The target is a polyketide cyclase from Paenibacillus.

Target sequence: MEIGVKMAVDAPKETIWEHYINQEKRVLWEEDLEELQFDGEVKNGTTGRMKLKDMPAMDFVLSKIVDNEIYHDKYSIPNVGTVYFCHDITEEDGQLYVRHSIRSDEDNEIVLNVLTQISSDFPKVLWKLKKVVEA

Starting minibinder sequence: SWKFFLTVQASKALDKAEKDGKLDEEKIVKEIVKKGKKKKRKNGQKVDEKEIEADVRNLLGDLLQLAAMNN

Predicted complex (target, then binder):
Amino acid sequence: MEIGVKMAVDAPKETIWEHYINQEKRVLWEEDLEELQFDGEVKNGTTGRMKLKDMPAMDFVLSKIVDNEIYHDKYSIPNVGTVYFCHDITEEDGQLYVRHSIRSDEDNEIVLNVLTQISSDFPKVLWKLKKVVEA
Amino acid sequence: SWKFFLTVQASKALDKAEKDGKLDEEKIVKEIVKKGKKKKRKNGQKVDEKEIEADVRNLLGDLLQLAAMNN
Repeated sequence: MEIGVKMAVDAPKETIWEHYINQEKRVLWEEDLEELQFDGEVKNGTTGRMKLKDMPAMDFVLSKIVDNEIYHDKYSIPNVGTVYFCHDITEEDGQLYVRHSIRSDEDNEIVLNVLTQISSDFPKVLWKLKKVVEA
Repeated sequence: SWKFFLTVQASKALDKAEKDGKLDEEKIVKEIVKKGKKKKRKNGQKVDEKEIEADVRNLLGDLLQLAAMNN
């Protein structure tokens, strides 16, 4: 299953992209971020660590990367399974859109409830990214 | 986010209890509520213990159901 939000964004796709991969820019919209480390080039299969305030460091795998278009990372969360955080930059009729979504390979109501809770702030977080990159 | 913080804390605590072979739900709830109160205070946010506890119990209940389904 996959749930999320999409917003029109009036900024170059390369500018939006830098706000996912560059920690100094990512902290502007992801306020709890303390550390983002990639164990190599930003590409499919690259491992890394994300540290948010007051949380243990979380290991991720970049599950799908297409420069300036697709940034997906996945986490193993005990009892929930593999959870994908998906960030997509698309274009329709000359208008750029950014989609933030959460995905699981499971399809049941309990996983839906968990993903709904985790993603409850996606509209606010995506709106903040939009305002930062459009400034 | 607050809900992601609680989810990760509850998932980690349940995973540890499974490895230790000893599940004490009320102890887990108390530990996570304590961490949640501390996080809210550090962020200068209102501390509503009843609201924090309700959030923790809802998430832990879902995680316990998922753990049971995987057996």

All structures and binding outcomes here are computed predictions, and none has been measured in an assay.

The first design makes the change L14V in the binder's first helix, where the leucine only grazes the target's N79. Should L14V be adopted, the target is predicted to be held far more tightly, so this design becomes the baseline. The valine also only grazes N79, but the binder's E18 and N70 now form hydrogen bonds to that residue. The benefit may be indirect, with a smaller side chain letting the first and third helices settle around this target loop.

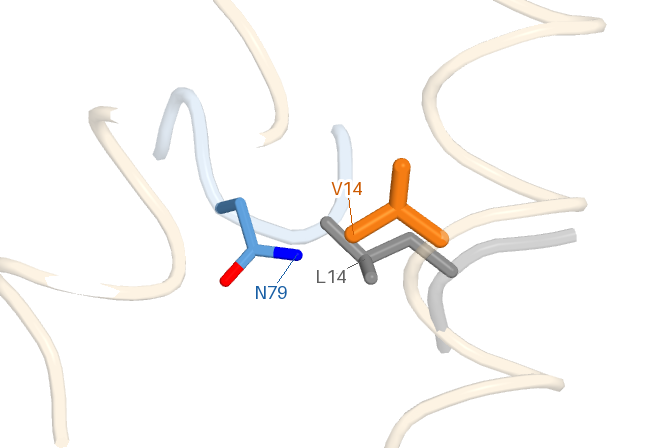
L14V beside the target's N79, with the old side chain in gray, the new one in orange and the target residue in blue. These views use one predicted model apiece and draw its polar contacts as dashes; the description keeps to bonds found in a majority of the models.

L63W replaces a third-helix leucine that lightly touches the target's P78, N79, V80 and V114. In the computed comparison, this change is predicted to weaken binding greatly, and L63 stays. The tryptophan presses against the target's N79, V80, I110 and V114, while the binder's first helix loses contacts with the target's I118, M58 and P78. The large ring plausibly wedges that helix out of position.

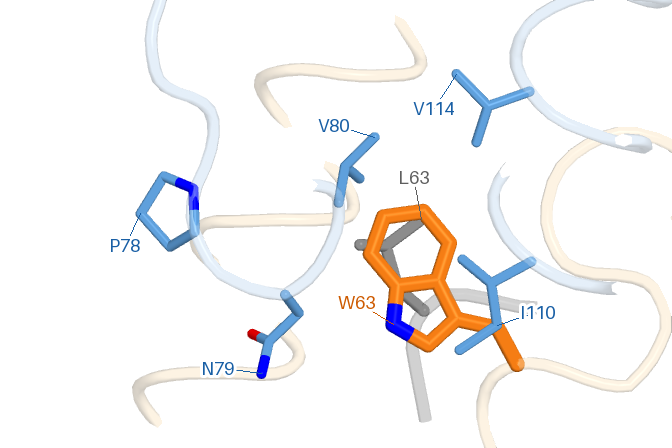
L63W with the target's P78, N79, V80, I110 and V114.

F4N changes a first-helix phenylalanine that nestles among the target's L52, M58, F85 and I118. Against the baseline, it likely loses on predicted binding by a wide margin, and it is dropped. The variant cannot be placed reliably on the target, so there are no new contacts to interpret. A small polar amide is presumably a poor substitute for an aromatic ring in this hydrophobic pocket.

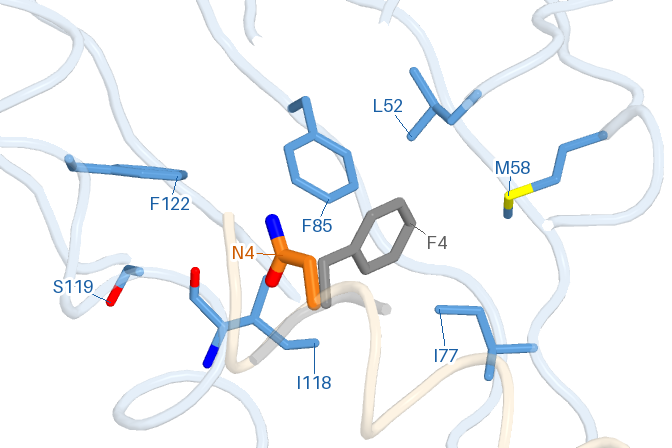
F4N laid onto the baseline's pose, among target residues including L52, M58, F85 and I118.

E18Q removes the charge from the first-helix glutamate that hydrogen-bonds to the target's N79. What it does to predicted binding is leave it about as it is, so E18 remains. Glutamine keeps the hydrogen bond, which suggests that this contact needs a polar group but not necessarily a negative one.

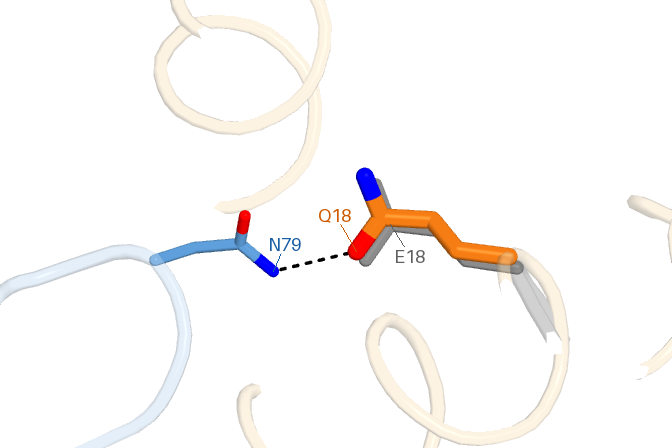
E18Q next to the target's N79.

In the third helix, A67H enlarges an alanine that just brushes the target's N79. Should it be adopted, the target is expected to be held about equally tightly, and the baseline stands. The histidine rests against N79, but the binder's E18 loses its hydrogen bond to the same residue, and some first-helix packing also goes. The gains and losses may cancel.

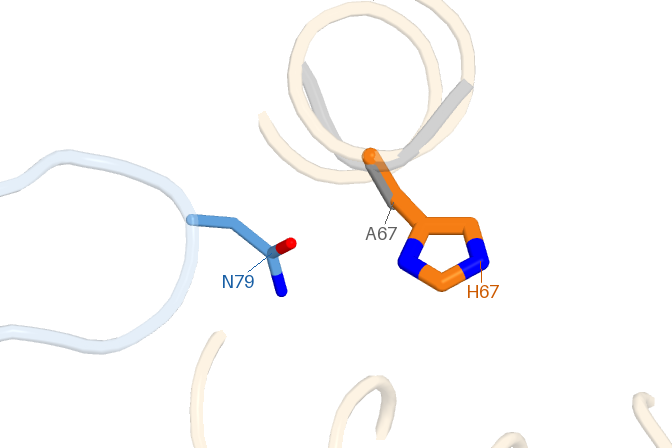
A67H next to the target's N79.

N43K puts a positive charge in the second helix, where the asparagine makes marginal contact with the target's D32. In the modelling, it is predicted to weaken binding, and it is not kept. The lysine forms a salt bridge with the target's E31. Elsewhere, the binder's S1 leaves the target's D121, and its K3 trades the target's Q117 for S120. This rearrangement may cost more than an exposed charge pair returns.

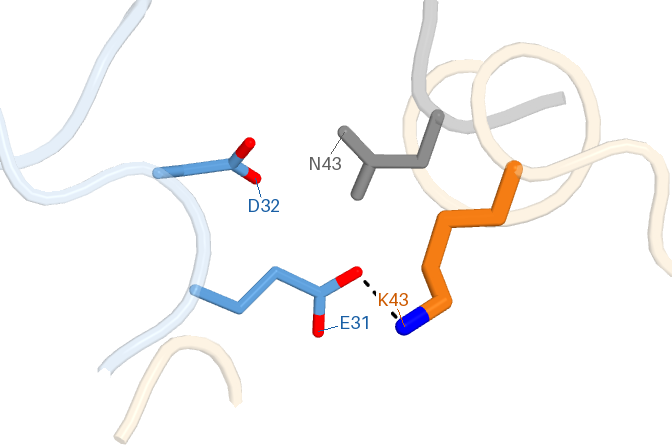
N43K with the target's E31 and D32.

D15P changes a first-helix aspartate that lies against the target's P78. Set against the baseline, it likely loses heavily on computed binding, so D15 stays. The proline has no consistent contact with the target, and the binder's S11 loses its hydrogen bond to the P78 backbone. Proline lacks the backbone hydrogen that a helix relies on, and it probably distorts the stretch facing this loop.

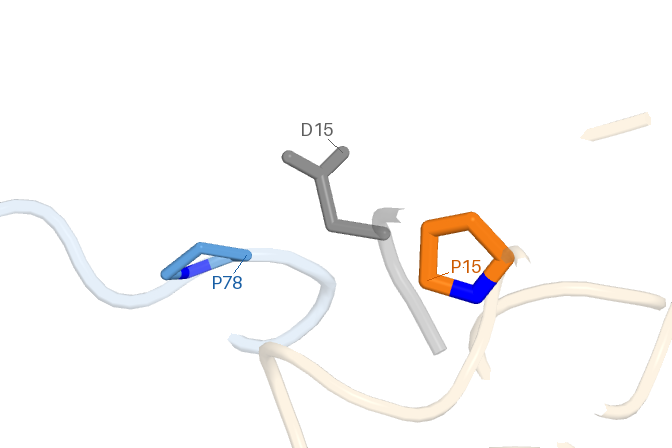
D15P near the target's P78.

F4I puts a branched aliphatic side chain in place of the ring that sits among the target's L52, M58, F85 and I118. Its predicted effect is to weaken binding sharply, and F4 is retained. Isoleucine still meets F85 and I118 but no longer reaches L52 or M58. Together with F4N, this suggests that hydrophobicity alone is not enough, and that the pocket also needs the reach or flat shape of the ring.

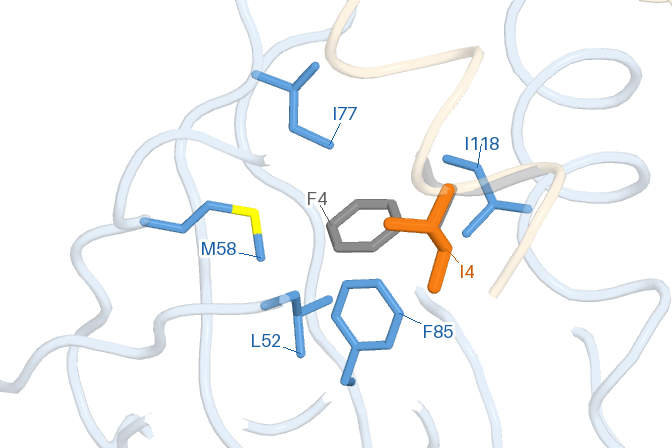
F4I among the target's L52, M58, I77, F85 and I118.

Q9F replaces a first-helix glutamine that skims the target's D54 and M55. Should this change be adopted, the modelled grip on the target will be much the same, so it is not carried forward. The phenylalanine leans on the target's P56 and the whole binder shifts, with its W2 meeting the target's M55 and its K3 leaving the target's Q117. The design appears to exchange one set of contacts for another of similar worth.

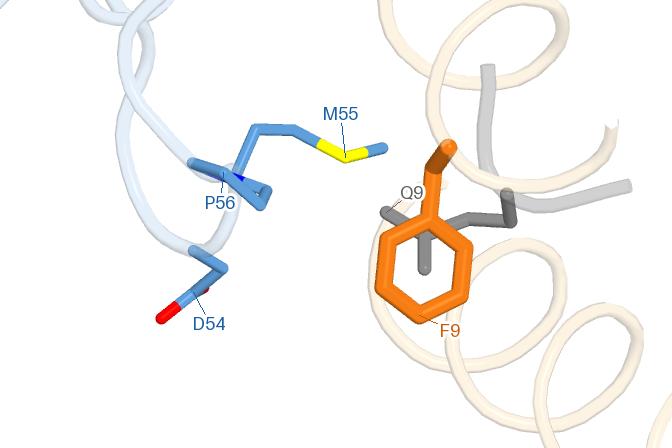
Q9F with the target's D54, M55 and P56.

K12N shortens and neutralizes a first-helix lysine that lightly touches the target's P56. The calculation predicts that it strengthens binding, and it joins L14V in the baseline. The asparagine makes only glancing contact with the target's P56 and P78, and nothing else is gained or lost. The contacts do not explain this result.

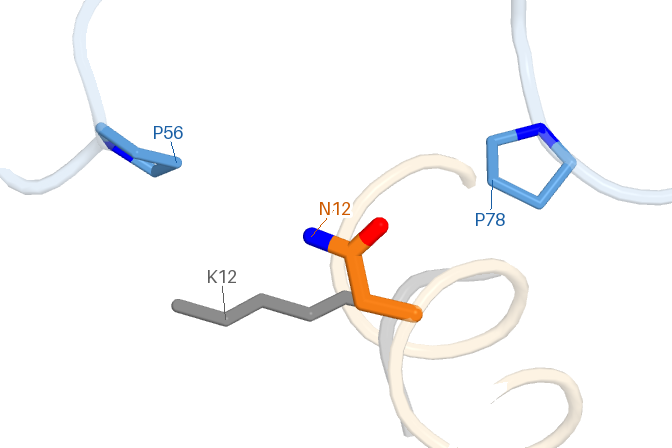
K12N with the target's P56 and P78.

K42H changes the second-helix lysine that forms a salt bridge with the target's D54. Against the baseline, it likely loses a great deal of predicted binding, and K42 stays. The histidine finds no lasting partner, the binder's K3 lets go of the target's Q117, and its F4 shifts away from the target's L52. Being shorter and mostly uncharged, histidine probably cannot maintain a charge pair that helps position the binder.

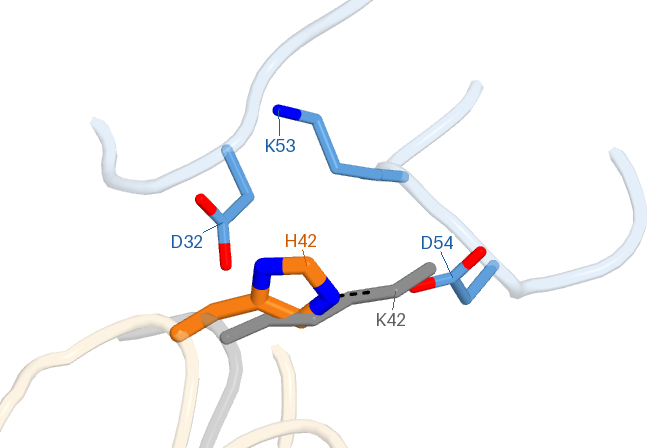
K42H near the target's D32, K53 and D54, with the old binder laid onto the new pose.

D62E lengthens a third-helix aspartate that rests on the target's I110 and V114. What this does to modelled binding is leave it essentially as it is, and the baseline is unchanged. Glutamate keeps those contacts and also reaches the target's N113, while the binder's K39 loses a salt bridge with the target's D54. The extra reach may count for little while a carboxylate still faces a largely hydrophobic patch.

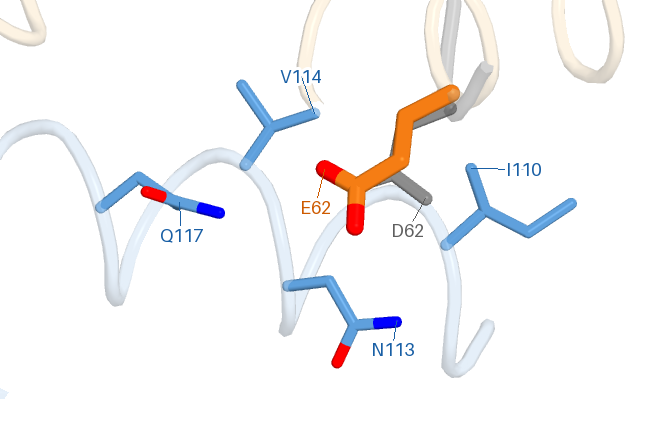
D62E with the target's I110, N113, V114 and Q117.

One helical turn along, Q65M replaces a glutamine that lies against the target's I110. Should it be adopted, the target is predicted to be held more weakly, so Q65 remains. Methionine touches the same isoleucine and no other contact changes, which leaves the loss without a clear structural explanation.

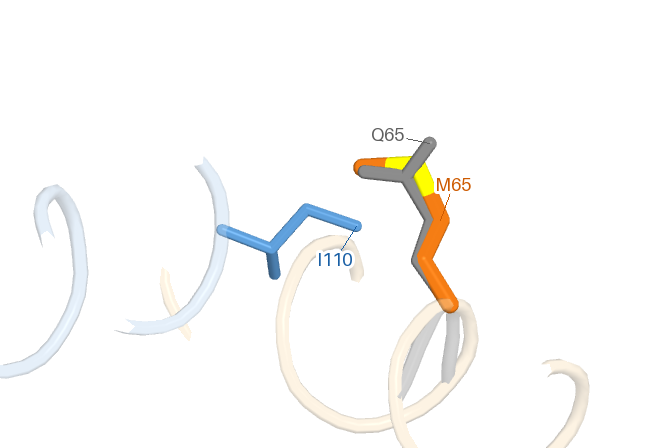
Q65M beside the target's I110.

D15S puts a small neutral side chain at the first-helix position that meets the target's P78. In the computed comparison, it is predicted to leave binding about the same, and it is not taken up. Serine preserves the P78 contact. The aspartate's charge therefore seems dispensable, and the loss with D15P more likely comes from proline itself.

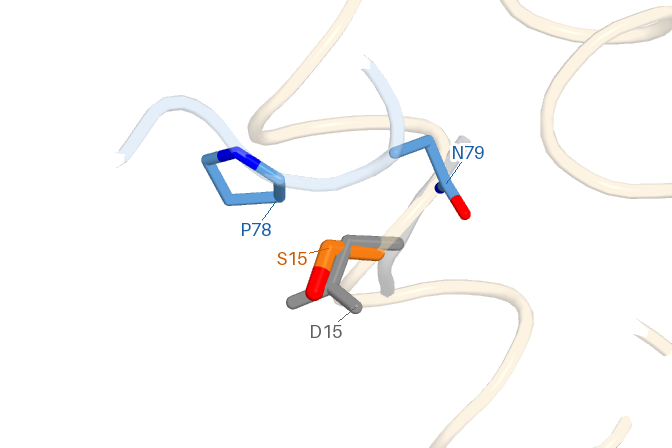
D15S with the target's P78 and N79.

L66H changes a third-helix leucine tucked among the target's N79, V80, I110 and V111. Next to the baseline, it likely falls far behind on predicted binding, and L66 is kept. The histidine forms hydrogen bonds to the target's E106 and N79 backbone and still touches V80 and I110, but it gives up V111. The binder's E18 also loses its hydrogen bond to N79, and its N70 loses one to that residue's backbone. The new polar contacts apparently cannot make up for a snug hydrophobic fit and the bonds around it.

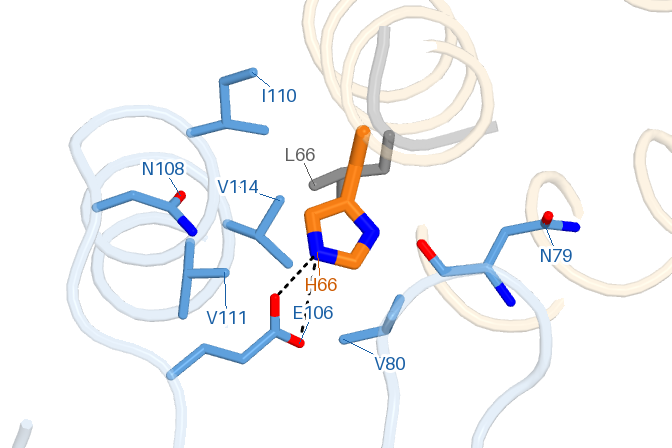
L66H among target residues including N79, V80, E106, I110 and V111.

D62L puts a hydrophobic side chain in place of the aspartate on the target's I110 and V114. What it does to predicted binding is strengthen it, and it enters the baseline alongside L14V and K12N. Leucine touches the target's I110, N113 and V114, and the binder's K39 loses its salt bridge with the target's D54, just as with D62E. Since the two changes have the same contacts but different outcomes, the gain probably comes from covering this helical patch with a nonpolar group instead of a charge.

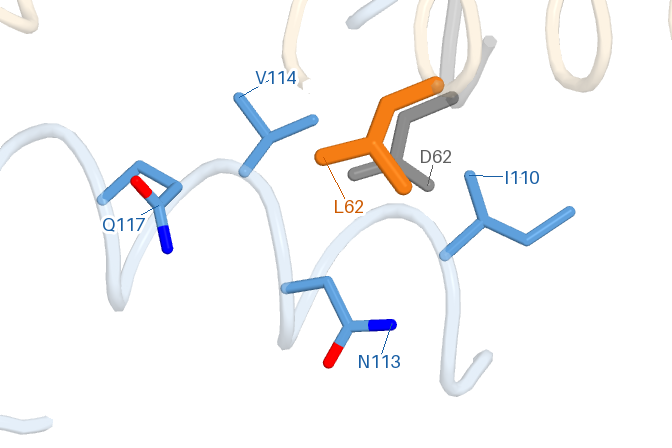
D62L with the target's I110, N113, V114 and Q117.

N43R replaces the second-helix asparagine that sits at the edge of contact with the target's D32. Should it be adopted, the target is expected to be held about as tightly as before, so N43 stays. Arginine forms salt bridges with the target's E31 and D32, without the rearrangement seen with N43K. These pairs may bring little net benefit because water already satisfies exposed charges well.

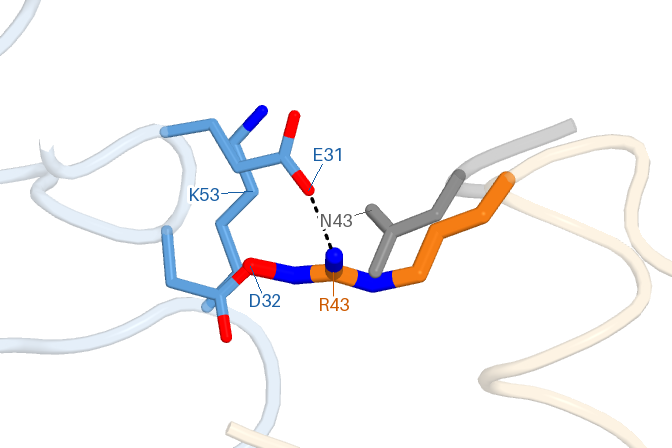
N43R with the target's E31, D32 and K53.

The best design in the series carries K12N, L14V and D62L. It is predicted to bind far better than the starting design, and its interface is modelled with confidence.

Final sequence: SWKFFLTVQASNAVDKAEKDGKLDEEKIVKEIVKKGKKKKRKNGQKVDEKEIEADVRNLLGLLLQLAAMNN

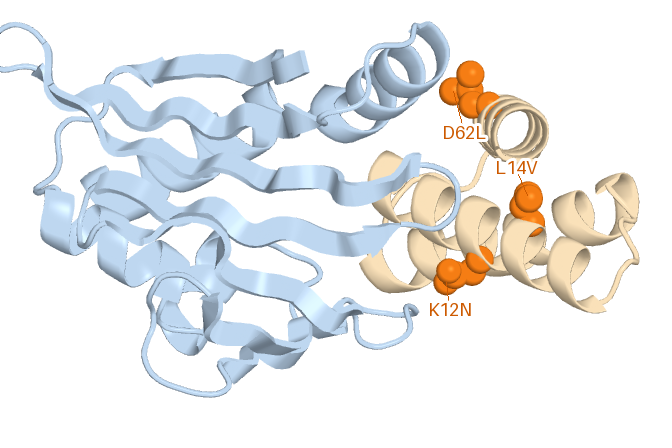
The final complex, with the target in pale blue, the binder in pale orange and the side chains of K12N, L14V and D62L as orange spheres.

For this target, the predictions favor a binder with well-fitted hydrophobic anchors. Binder position 4 needs a ring like phenylalanine's to span the pocket formed by the target's L52, M55, M58, F85 and I118, since neither isoleucine nor asparagine substitutes. Leucine suits binder position 66, against the target's V80, I110 and V111. It also suits position 62, where it does better than either acidic residue on the target's I110 and V114.

Around those anchors, the predictions favor lysine at binder position 42, paired with the target's D54, and polar side chains facing the target's P78 and N79. The binder's S11, E18 and N70 supply the hydrogen bonds to that loop, although the negative charge at either position 15 or 18 appears optional. Valine at binder position 14 and asparagine at 12 are preferred over the longer starting residues, even though both hardly touch the target.

The predictions argue against proline at binder position 15, tryptophan at 63, histidine at 42 or 66, methionine at 65 and lysine at 43. Added contacts at binder positions 9, 43 and 67 bring no predicted gain, so a new contact is best weighed against what it displaces elsewhere in the interface.